# A minibinder against N-(5'-phosphoribosyl)anthranilate isomerase

Target sequence: MKRVKVCGLKEPPNLVEVSRLGVDFLGFIFYPPSPRCMVLERLPETTRQALEPLPVERVGVFVNARIPEVLEKIAPFQLNCVQLHGEESPEYCAELKRVWPPLKIIKAFRIDASFDFSLTKPYETHCTLFLFDTRSKAYGGSGRTFDWALLENYRGQTPFLLSGGLGPENLEALKNFHHPRLAGYDLNSRFETEPGIKDVPRLERFLKELLSS

Starting minibinder: MEIIFDDTKYKAAGMETSARFEGGKLHLYVKTSERIYNYVFPVKDAADAKEKALLILSYMLELVRERQQ

Predicted structure:
């Protein structure tokens, strides 16, 4: 069964509603330039209580953060996972695992026509999942019609989440997309009423259609 | 069991620290001027617990010193 990550969650009542949709991952962004950056210092006690009986994992999303900056978020947000969305090296991943052995790592790669999938190989021993972000435009507005076809060049063993502008407008393409290592989907901006606030009815309808196949 | 370590540099940075190995886990407490951190996770033995505690403390000290500049 494909797994679902919902990213860019900011507001406790909203993220609790999302958690009840049967999603597998809740993403909290800790990158100040993002309009979806988490501004709370911790999950409120009522939020932690609401999440405790659910099998949902909490994912901190970082871009080129220093290791102590990652460590300081683990306990306040009860992170099970971190998603590394920058140029973090395999050695950075190894050090995180050495410092906090239970931590699961998702390494994100921005996919375009020039991406060399052999770059993923050194990460496989450190990461539970990859995330392939297919939303990226080349500078100057290159086309997007083949982004998922590029994933046929990935022949590694690590399962991945498909990411990048996923929403109702590409539902049929998603249902027809197959890859031996596809583990699930990362959903964010196409399901918002404003940055960091998820449209729960839209999410629910989409998930019913996507996962019923 | 309490893990004994030289805490001089952490105290000098305004940190309160303590660590114990209990139930197969490291329990590491760190208080800074801004907040309290509790790090709890499985480790192999008391020696491993100490190694992990000192490693985490080294990174936390780096962060505290940077914010004091």
């Amino acid at each position: 069964m494909k797994r679902v990550k919902v990213c860019g969650l900011k507001e406790p009542p909203n993220l609790v509603e999302v958690s009840r949709l049967g999603v597998d991952f809740l993403g909290f962004i800790f990158y100040p330039p993002s309009p979806r950056c988490m501004v709370l210092e911790r999950l409120p006690e009522t939020t932690r209580q609401a999440l405790e009986p659910l099998p949902v994992e909490r994912v901190g999303v970082f871009v080129n953060a220093r290791i102590p900056e990652v460590l300081e978020k683990i306990a306040p947000f009860q992170l099970n996972c971190v998603q590394l969305h920058g140029e973090e090296s395999p050695e950075y991943c190894a050090e995180l695992k050495r410092v906090w052995p239970p931590l699961k790592i998702i390494k994100a790669f921005r996919i375009d026509a020039s991406f060399d999938f052999s770059l993923t190989k050194p990460y496989e021993t450190h990461c539970t999942l990859f995330l392939f972000d297919t939303r990226s435009k080349a500078y100057g507005g290159s086309g997007r019609t083949f982004d998922w076809a590029l994933l046929e060049n990935y022949r590694g063993q690590t399962p991945f989440l498909l990411s990048g502008g996923l929403g109702p407008e590409n539902l049929e393409a998603l249902k027809n997309f197959h890859h031996p290592r596809l583990a699930g989907y990362d959903l964010n901006s196409r399901f918002e009423t404003e940055p960091g606030i998820k449209d729960v009815p839209r999410l629910e309808r989409f998930l019913k259609e996507l996962l019923s196949s | 069991m309490e893990i004994i370590f030289d805490d001089t540099k952490y105290k000098a940075a305004g940190m309160e620290t303590s660590a114990r190995f209990e139930g197969g886990k490291l329990h590491l407490y760190v208080k800074t001027s801004e907040r309290i951190y509790n790090y709890v996770f499985p480790v192999k033995d008391a020696a491993d617990a100490k190694e992990k505690a000192l490693l985490i403390l080294s990174y936390m000290l780096e962060l505290v010193r940077e914010r004091q500049q």

The target is N-(5'-phosphoribosyl)anthranilate isomerase from Bacteroidota, possibly one domain of a larger protein. The site spans two target helices, one bearing Ile67, Pro68, Leu71 and Glu72, the other Glu95, Arg98 and Val99. Nearby loops add Arg42, Arg66, Trp100, Pro101 and Pro102. The 69-residue binder meets this surface with its third strand and second helix.

All structures here are computed, and each mutation's effect is inferred from a model rather than measured. Every candidate is made from the working design, the best one so far.

## The second helix and the neighbouring strand

The first candidate combines Val40→Tyr in the strand with Arg67→Asp in the helix. Binder Val40 only grazes target Trp100, while Arg67 forms a salt bridge with target Glu72. The pair is predicted to be strongly deleterious and yields no reliable binding pose. Aspartate may repel Glu72, but the tyrosine could also be responsible.

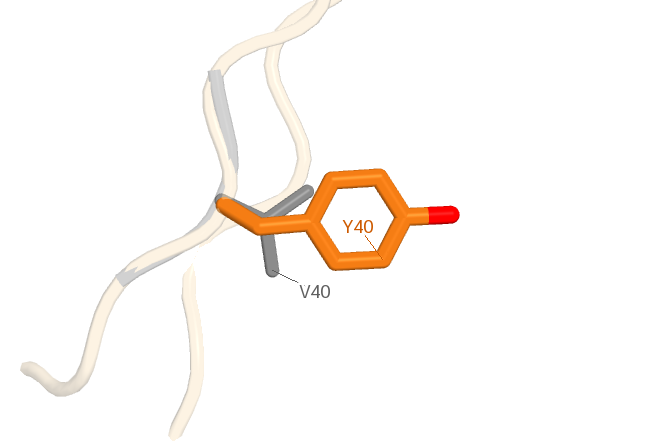
Val40→Tyr is laid onto the earlier pose, with the old side chain gray and the new one orange; target residues, blue in close-ups, are too distant to appear here. Here and below, any dashes link polar atoms that lie close in one sampled model; the text follows the consensus of the predictions, so the two can differ.

Next come Tyr59→Arg and Glu62→Ala, both in the helix. Tyr59 lies against target Ile67, Pro68, Leu71, Glu95 and Val99 and hydrogen-bonds to Glu95, while Glu62 pairs with target Arg66. The prediction is sharply deleterious, with no dependable placement of the binder. Putting a charge in a largely nonpolar pocket and removing a salt bridge could both contribute.

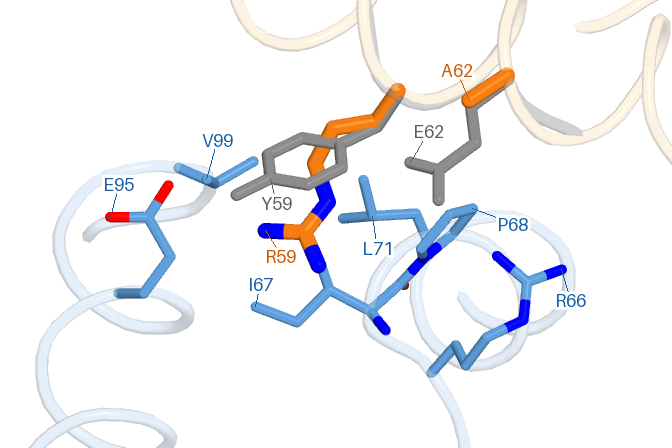
Tyr59→Arg and Glu62→Ala are overlaid on the earlier pose, near target Arg66, Leu71, Glu95 and Val99.

Another candidate joins Phe41→Arg with Ile56→Leu. From the strand, Phe41 rests on target Trp100, Pro101 and Pro102, and from the helix, Ile56 meets Trp100. This combination is predicted to be beneficial, and both mutations enter the working design. Arg41 keeps the loop contacts, and Leu56 reaches target Leu71 as well as Trp100. Elsewhere, the backbone of binder Ile36 gains a hydrogen bond to target Arg42, Tyr39 meets target Ala75, and Glu62 meets target Pro68. The binder may be seated more closely, though neither mutation can be credited alone.

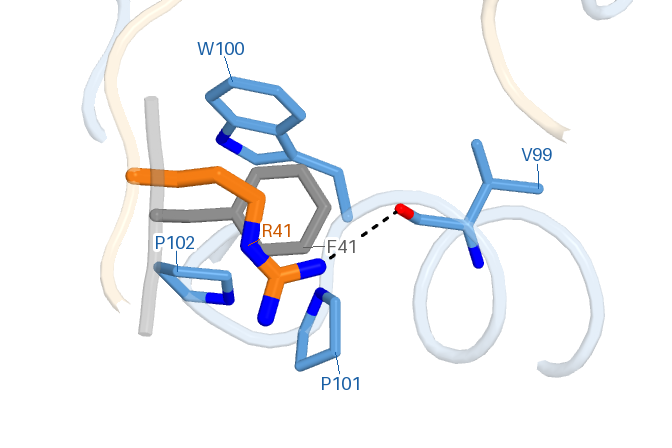
Phe41→Arg is shown beside target Val99, Trp100, Pro101 and Pro102.

## The contact with target Arg98 and Val99

Leu55→Tyr changes a helix residue that sits against target Arg98 and Val99. On its own, it is predicted to be highly deleterious. No convincing complex emerges, perhaps because the rigid ring cannot fit where leucine does.

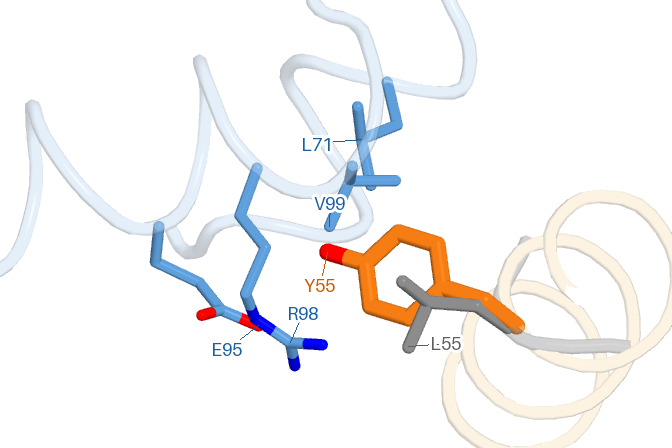
Leu55→Tyr is superimposed on the earlier pose, with target Leu71, Glu95, Arg98 and Val99.

Leu55→Arg replaces the same leucine with a flexible, charged side chain. Here too the predicted effect is strongly deleterious and the pose uncertain. Repulsion from target Arg98 is possible, but a need for a compact nonpolar residue would explain both replacements.

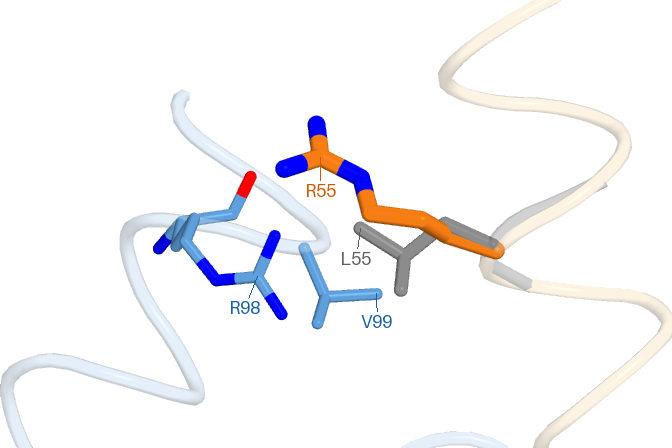
Leu55→Arg is placed on the earlier pose beside target Arg98 and Val99.

## The polar rim and the central pocket

Ile36→Ser and Glu66→Ser alter the rim. Binder Ile36 bonds to target Arg42 through its backbone, and Glu66, near the helix's end, makes a salt bridge with target Arg66. Together they are predicted to be beneficial, so the working design takes both. Ser36 retains the backbone bond, and Ser66 hydrogen-bonds to target Arg66. Small polar residues may suit these positions, although the contacts do not clearly explain the gain.

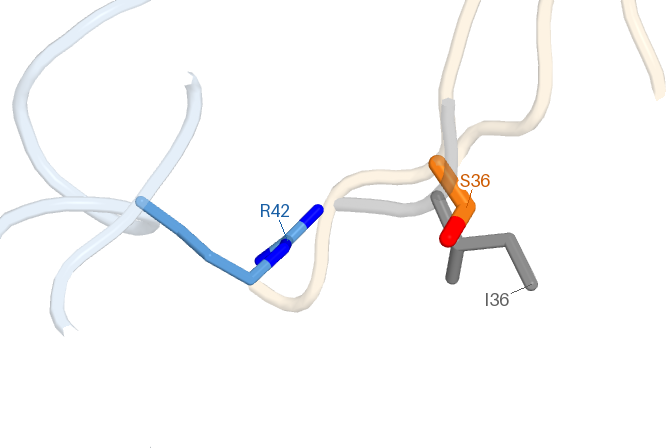
Ile36→Ser is shown with target Arg42.

The following candidate carries Ser36→Gln and Tyr59→Ile, changing the strand residue bonded to target Arg42 and the tyrosine between the target helices. A strongly deleterious effect is predicted, without a trustworthy pose. Glutamine could still make a backbone bond, so suspicion falls on isoleucine, which lacks tyrosine's reach and hydroxyl, but their effects are not separated.

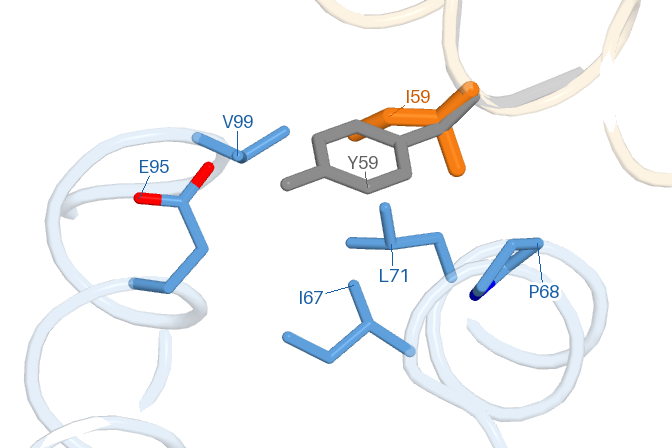
Tyr59→Ile is laid onto the earlier pose among target Ile67, Pro68, Leu71, Glu95 and Val99.

Tyr59→Gln and Leu63→Glu affect successive turns of the binder helix. Tyr59 occupies the pocket, and Leu63 leans on target Pro68 and Glu72. The pair is predicted to be severely deleterious, leaving the binding geometry unresolved. Both mutations probably sacrifice nonpolar packing, and Glu63 would bring negative charge close to target Glu72.

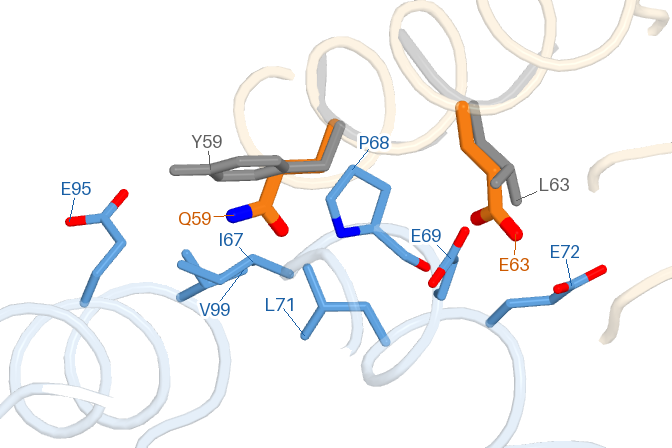
Tyr59→Gln and Leu63→Glu are overlaid on the earlier pose, near target Pro68, Glu69, Leu71, Glu72 and Glu95.

## The two ends of the third strand

Arg35→Val lies in the binder loop leading into the strand. In the working design, Arg35 forms a salt bridge with target Glu72, although it also sits near positively charged target Lys73. Its replacement is predicted to be strongly deleterious. Val35 merely brushes target Glu41 and Arg42, suggesting that the attraction to Glu72 outweighs any repulsion from Lys73.

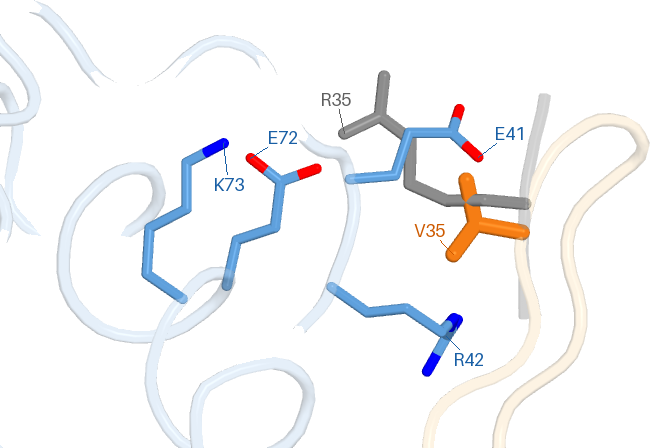
Arg35→Val is shown with target Glu41, Arg42, Glu72 and Lys73.

At the strand's other end, Arg41→Leu replaces the side chain lying across target Trp100, Pro101 and Pro102. The mutation is predicted to be beneficial and joins the working design. Leu41 touches Trp100 and Pro102 but no longer Pro101, and binder Leu56 loses its contact with target Leu71. Added contacts therefore cannot explain the gain. Leucine may simply match this nonpolar loop better, since it has no charge to withdraw from water.

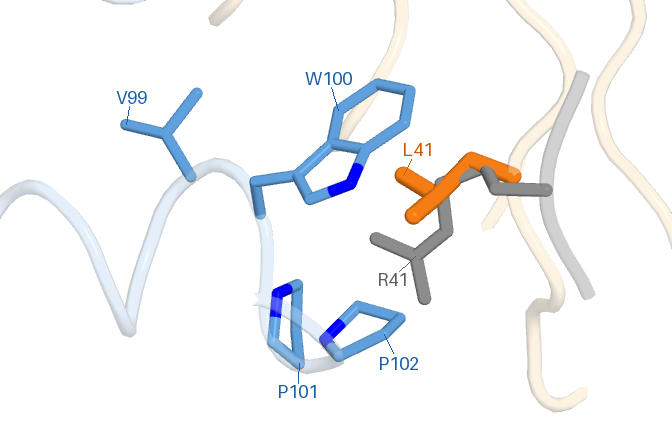
Arg41→Leu appears against target Val99, Trp100, Pro101 and Pro102.

## The binder's tyrosines and their neighbours

Leu41→Pro comes with Tyr59→Phe. Leu41 covers target Trp100 and Pro102, while Tyr59 fills the pocket and bonds to target Glu95. The predicted outcome is highly deleterious, and no credible pose results. Proline may distort the strand, and phenylalanine cannot make the hydrogen bond, so the value of the hydroxyl alone remains unknown.

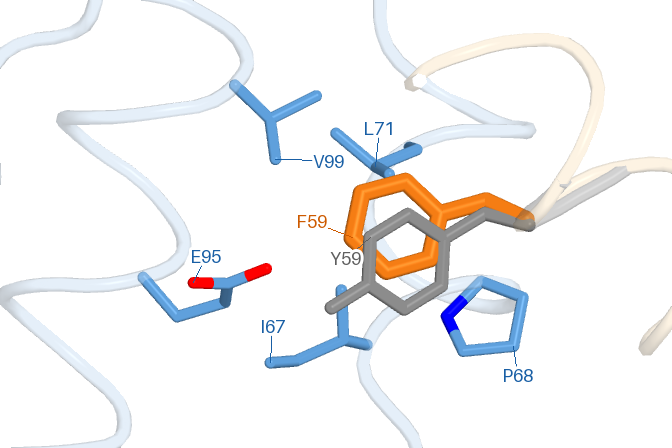
Tyr59→Phe is set on the earlier pose among target Ile67, Pro68, Leu71, Glu95 and Val99.

Now consider Tyr39→Leu with Glu62→Met. Tyr39 hydrogen-bonds to the backbone of target Leu71 and contacts target Ala75 and Trp100. Glu62 pairs with target Arg66 and touches Pro68. This candidate is predicted to be strongly deleterious and cannot be placed reliably. Both new side chains are nonpolar, so lost polar interactions are a plausible cause.

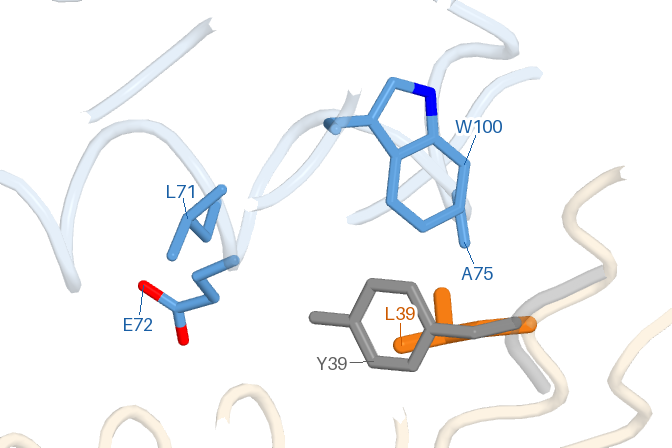
Tyr39→Leu is overlaid on the earlier pose, with target Leu71, Glu72, Ala75 and Trp100.

Tyr59→Arg now appears alone, removing the ring from between the target helices while binder Glu62 stays intact. Again the prediction is sharply deleterious, with no settled pose. This mutation is thus sufficient for a large predicted loss, probably because arginine cannot reproduce tyrosine's fit, even with acidic target Glu95 nearby.

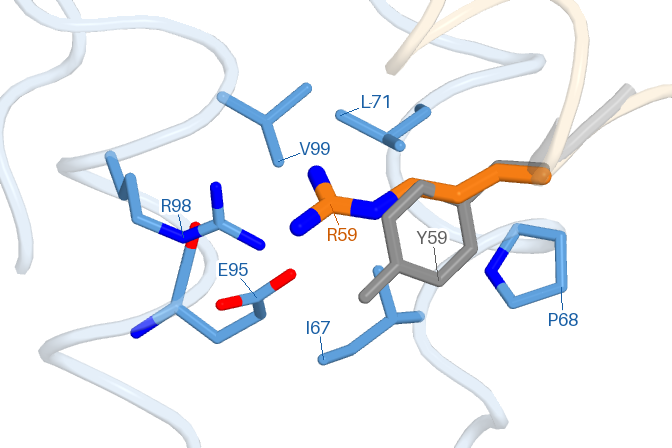
Tyr59→Arg is laid onto the earlier pose among target Ile67, Pro68, Leu71, Glu95, Arg98 and Val99.

Lys52→Ser and Leu55→Phe lie earlier in the helix, where Lys52 contacts target Pro101 and Leu55 now contacts only Arg98. They are predicted to be strongly deleterious, and the complex is poorly defined. This agrees with position 55 disfavouring larger residues, though shortening Lys52 may also matter.

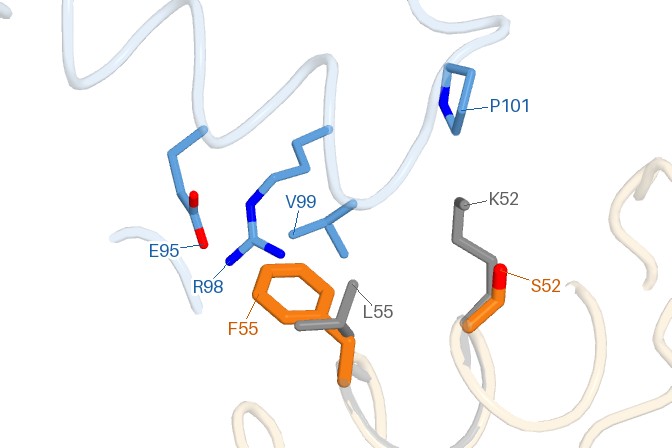
Leu55→Phe and Lys52→Ser are superimposed on the earlier pose, with target Glu95, Arg98, Val99 and Pro101.

Tyr37→Asn is paired with Glu62→Phe. Strand residue Tyr37 hydrogen-bonds to target Glu72 and rests against it and Pro76, while Glu62 engages target Arg66 and Pro68. The predicted effect is severely deleterious, and the pose is unreliable. Asparagine is probably too short to stand in for the ring, and phenylalanine cannot keep the salt bridge.

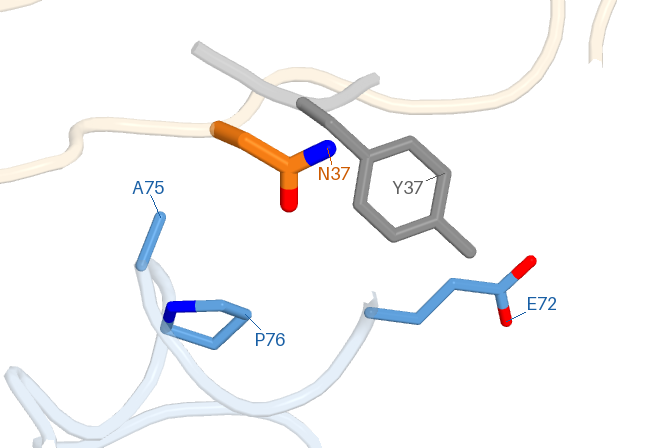
Tyr37→Asn is shown with target Glu72, Ala75 and Pro76.

Ser36→Trp and Leu63→Tyr enlarge the residue bonded to target Arg42 and the one lying on target Pro68 and Glu72. The combination is predicted to be about neutral, and the working design is unchanged. Trp36 keeps the backbone bond and also lies against Arg42, while Tyr63 adds target Glu69 to the leucine's contacts. Binder Met60 reaches target Glu72, and Leu56 trades target Val99 for Leu71, but binder Arg67 loses its salt bridge with Glu72. These gains and losses may cancel.

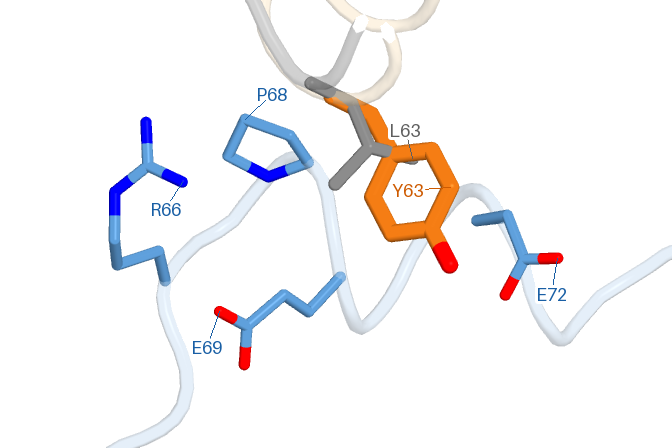
Leu63→Tyr is shown beside target Arg66, Pro68, Glu69 and Glu72.

## The whole interface

The best design carries Ile36→Ser, Phe41→Leu (by way of arginine), Ile56→Leu and Glu66→Ser. Relative to the start, these mutations together are predicted to be strongly beneficial, and the interface is modelled with confidence.

Final minibinder: MEIIFDDTKYKAAGMETSARFEGGKLHLYVKTSERSYNYVLPVKDAADAKEKALLLLSYMLELVRSRQQ

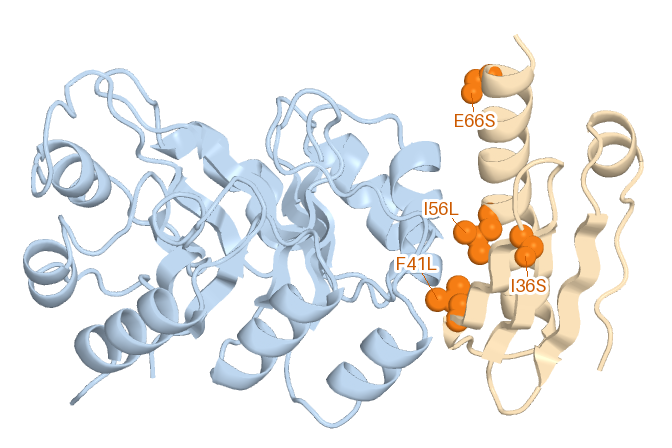
The final complex has the target in pale blue and the binder in pale orange, with side chains that differ from the start as orange spheres.

At the centre, the predictions favor binder Tyr59 between the target helices, bonded to Glu95, with leucine at 55 beside target Arg98. Every candidate that replaces either fares much worse, although only Tyr59→Arg, Leu55→Tyr and Leu55→Arg are isolated. Around target Trp100, leucine is preferred to arginine at binder position 41, and Leu56 is supported as part of a pair.

Toward the rim, the predictions favor binder Arg35 facing target Glu72. Paired mutations also argue, less directly, for keeping binder Tyr37 and Tyr39 with their hydrogen bonds, and Glu62 opposite target Arg66. Serines suit binder positions 36 and 66 together, and positions 36 and 63 jointly tolerate aromatic rings without a gain. The clearest things to avoid are bulkier residues at 55, arginine at 59 and valine at 35. Proline in the strand and acidic side chains facing target Glu72 are also suspect, though neither is tested alone.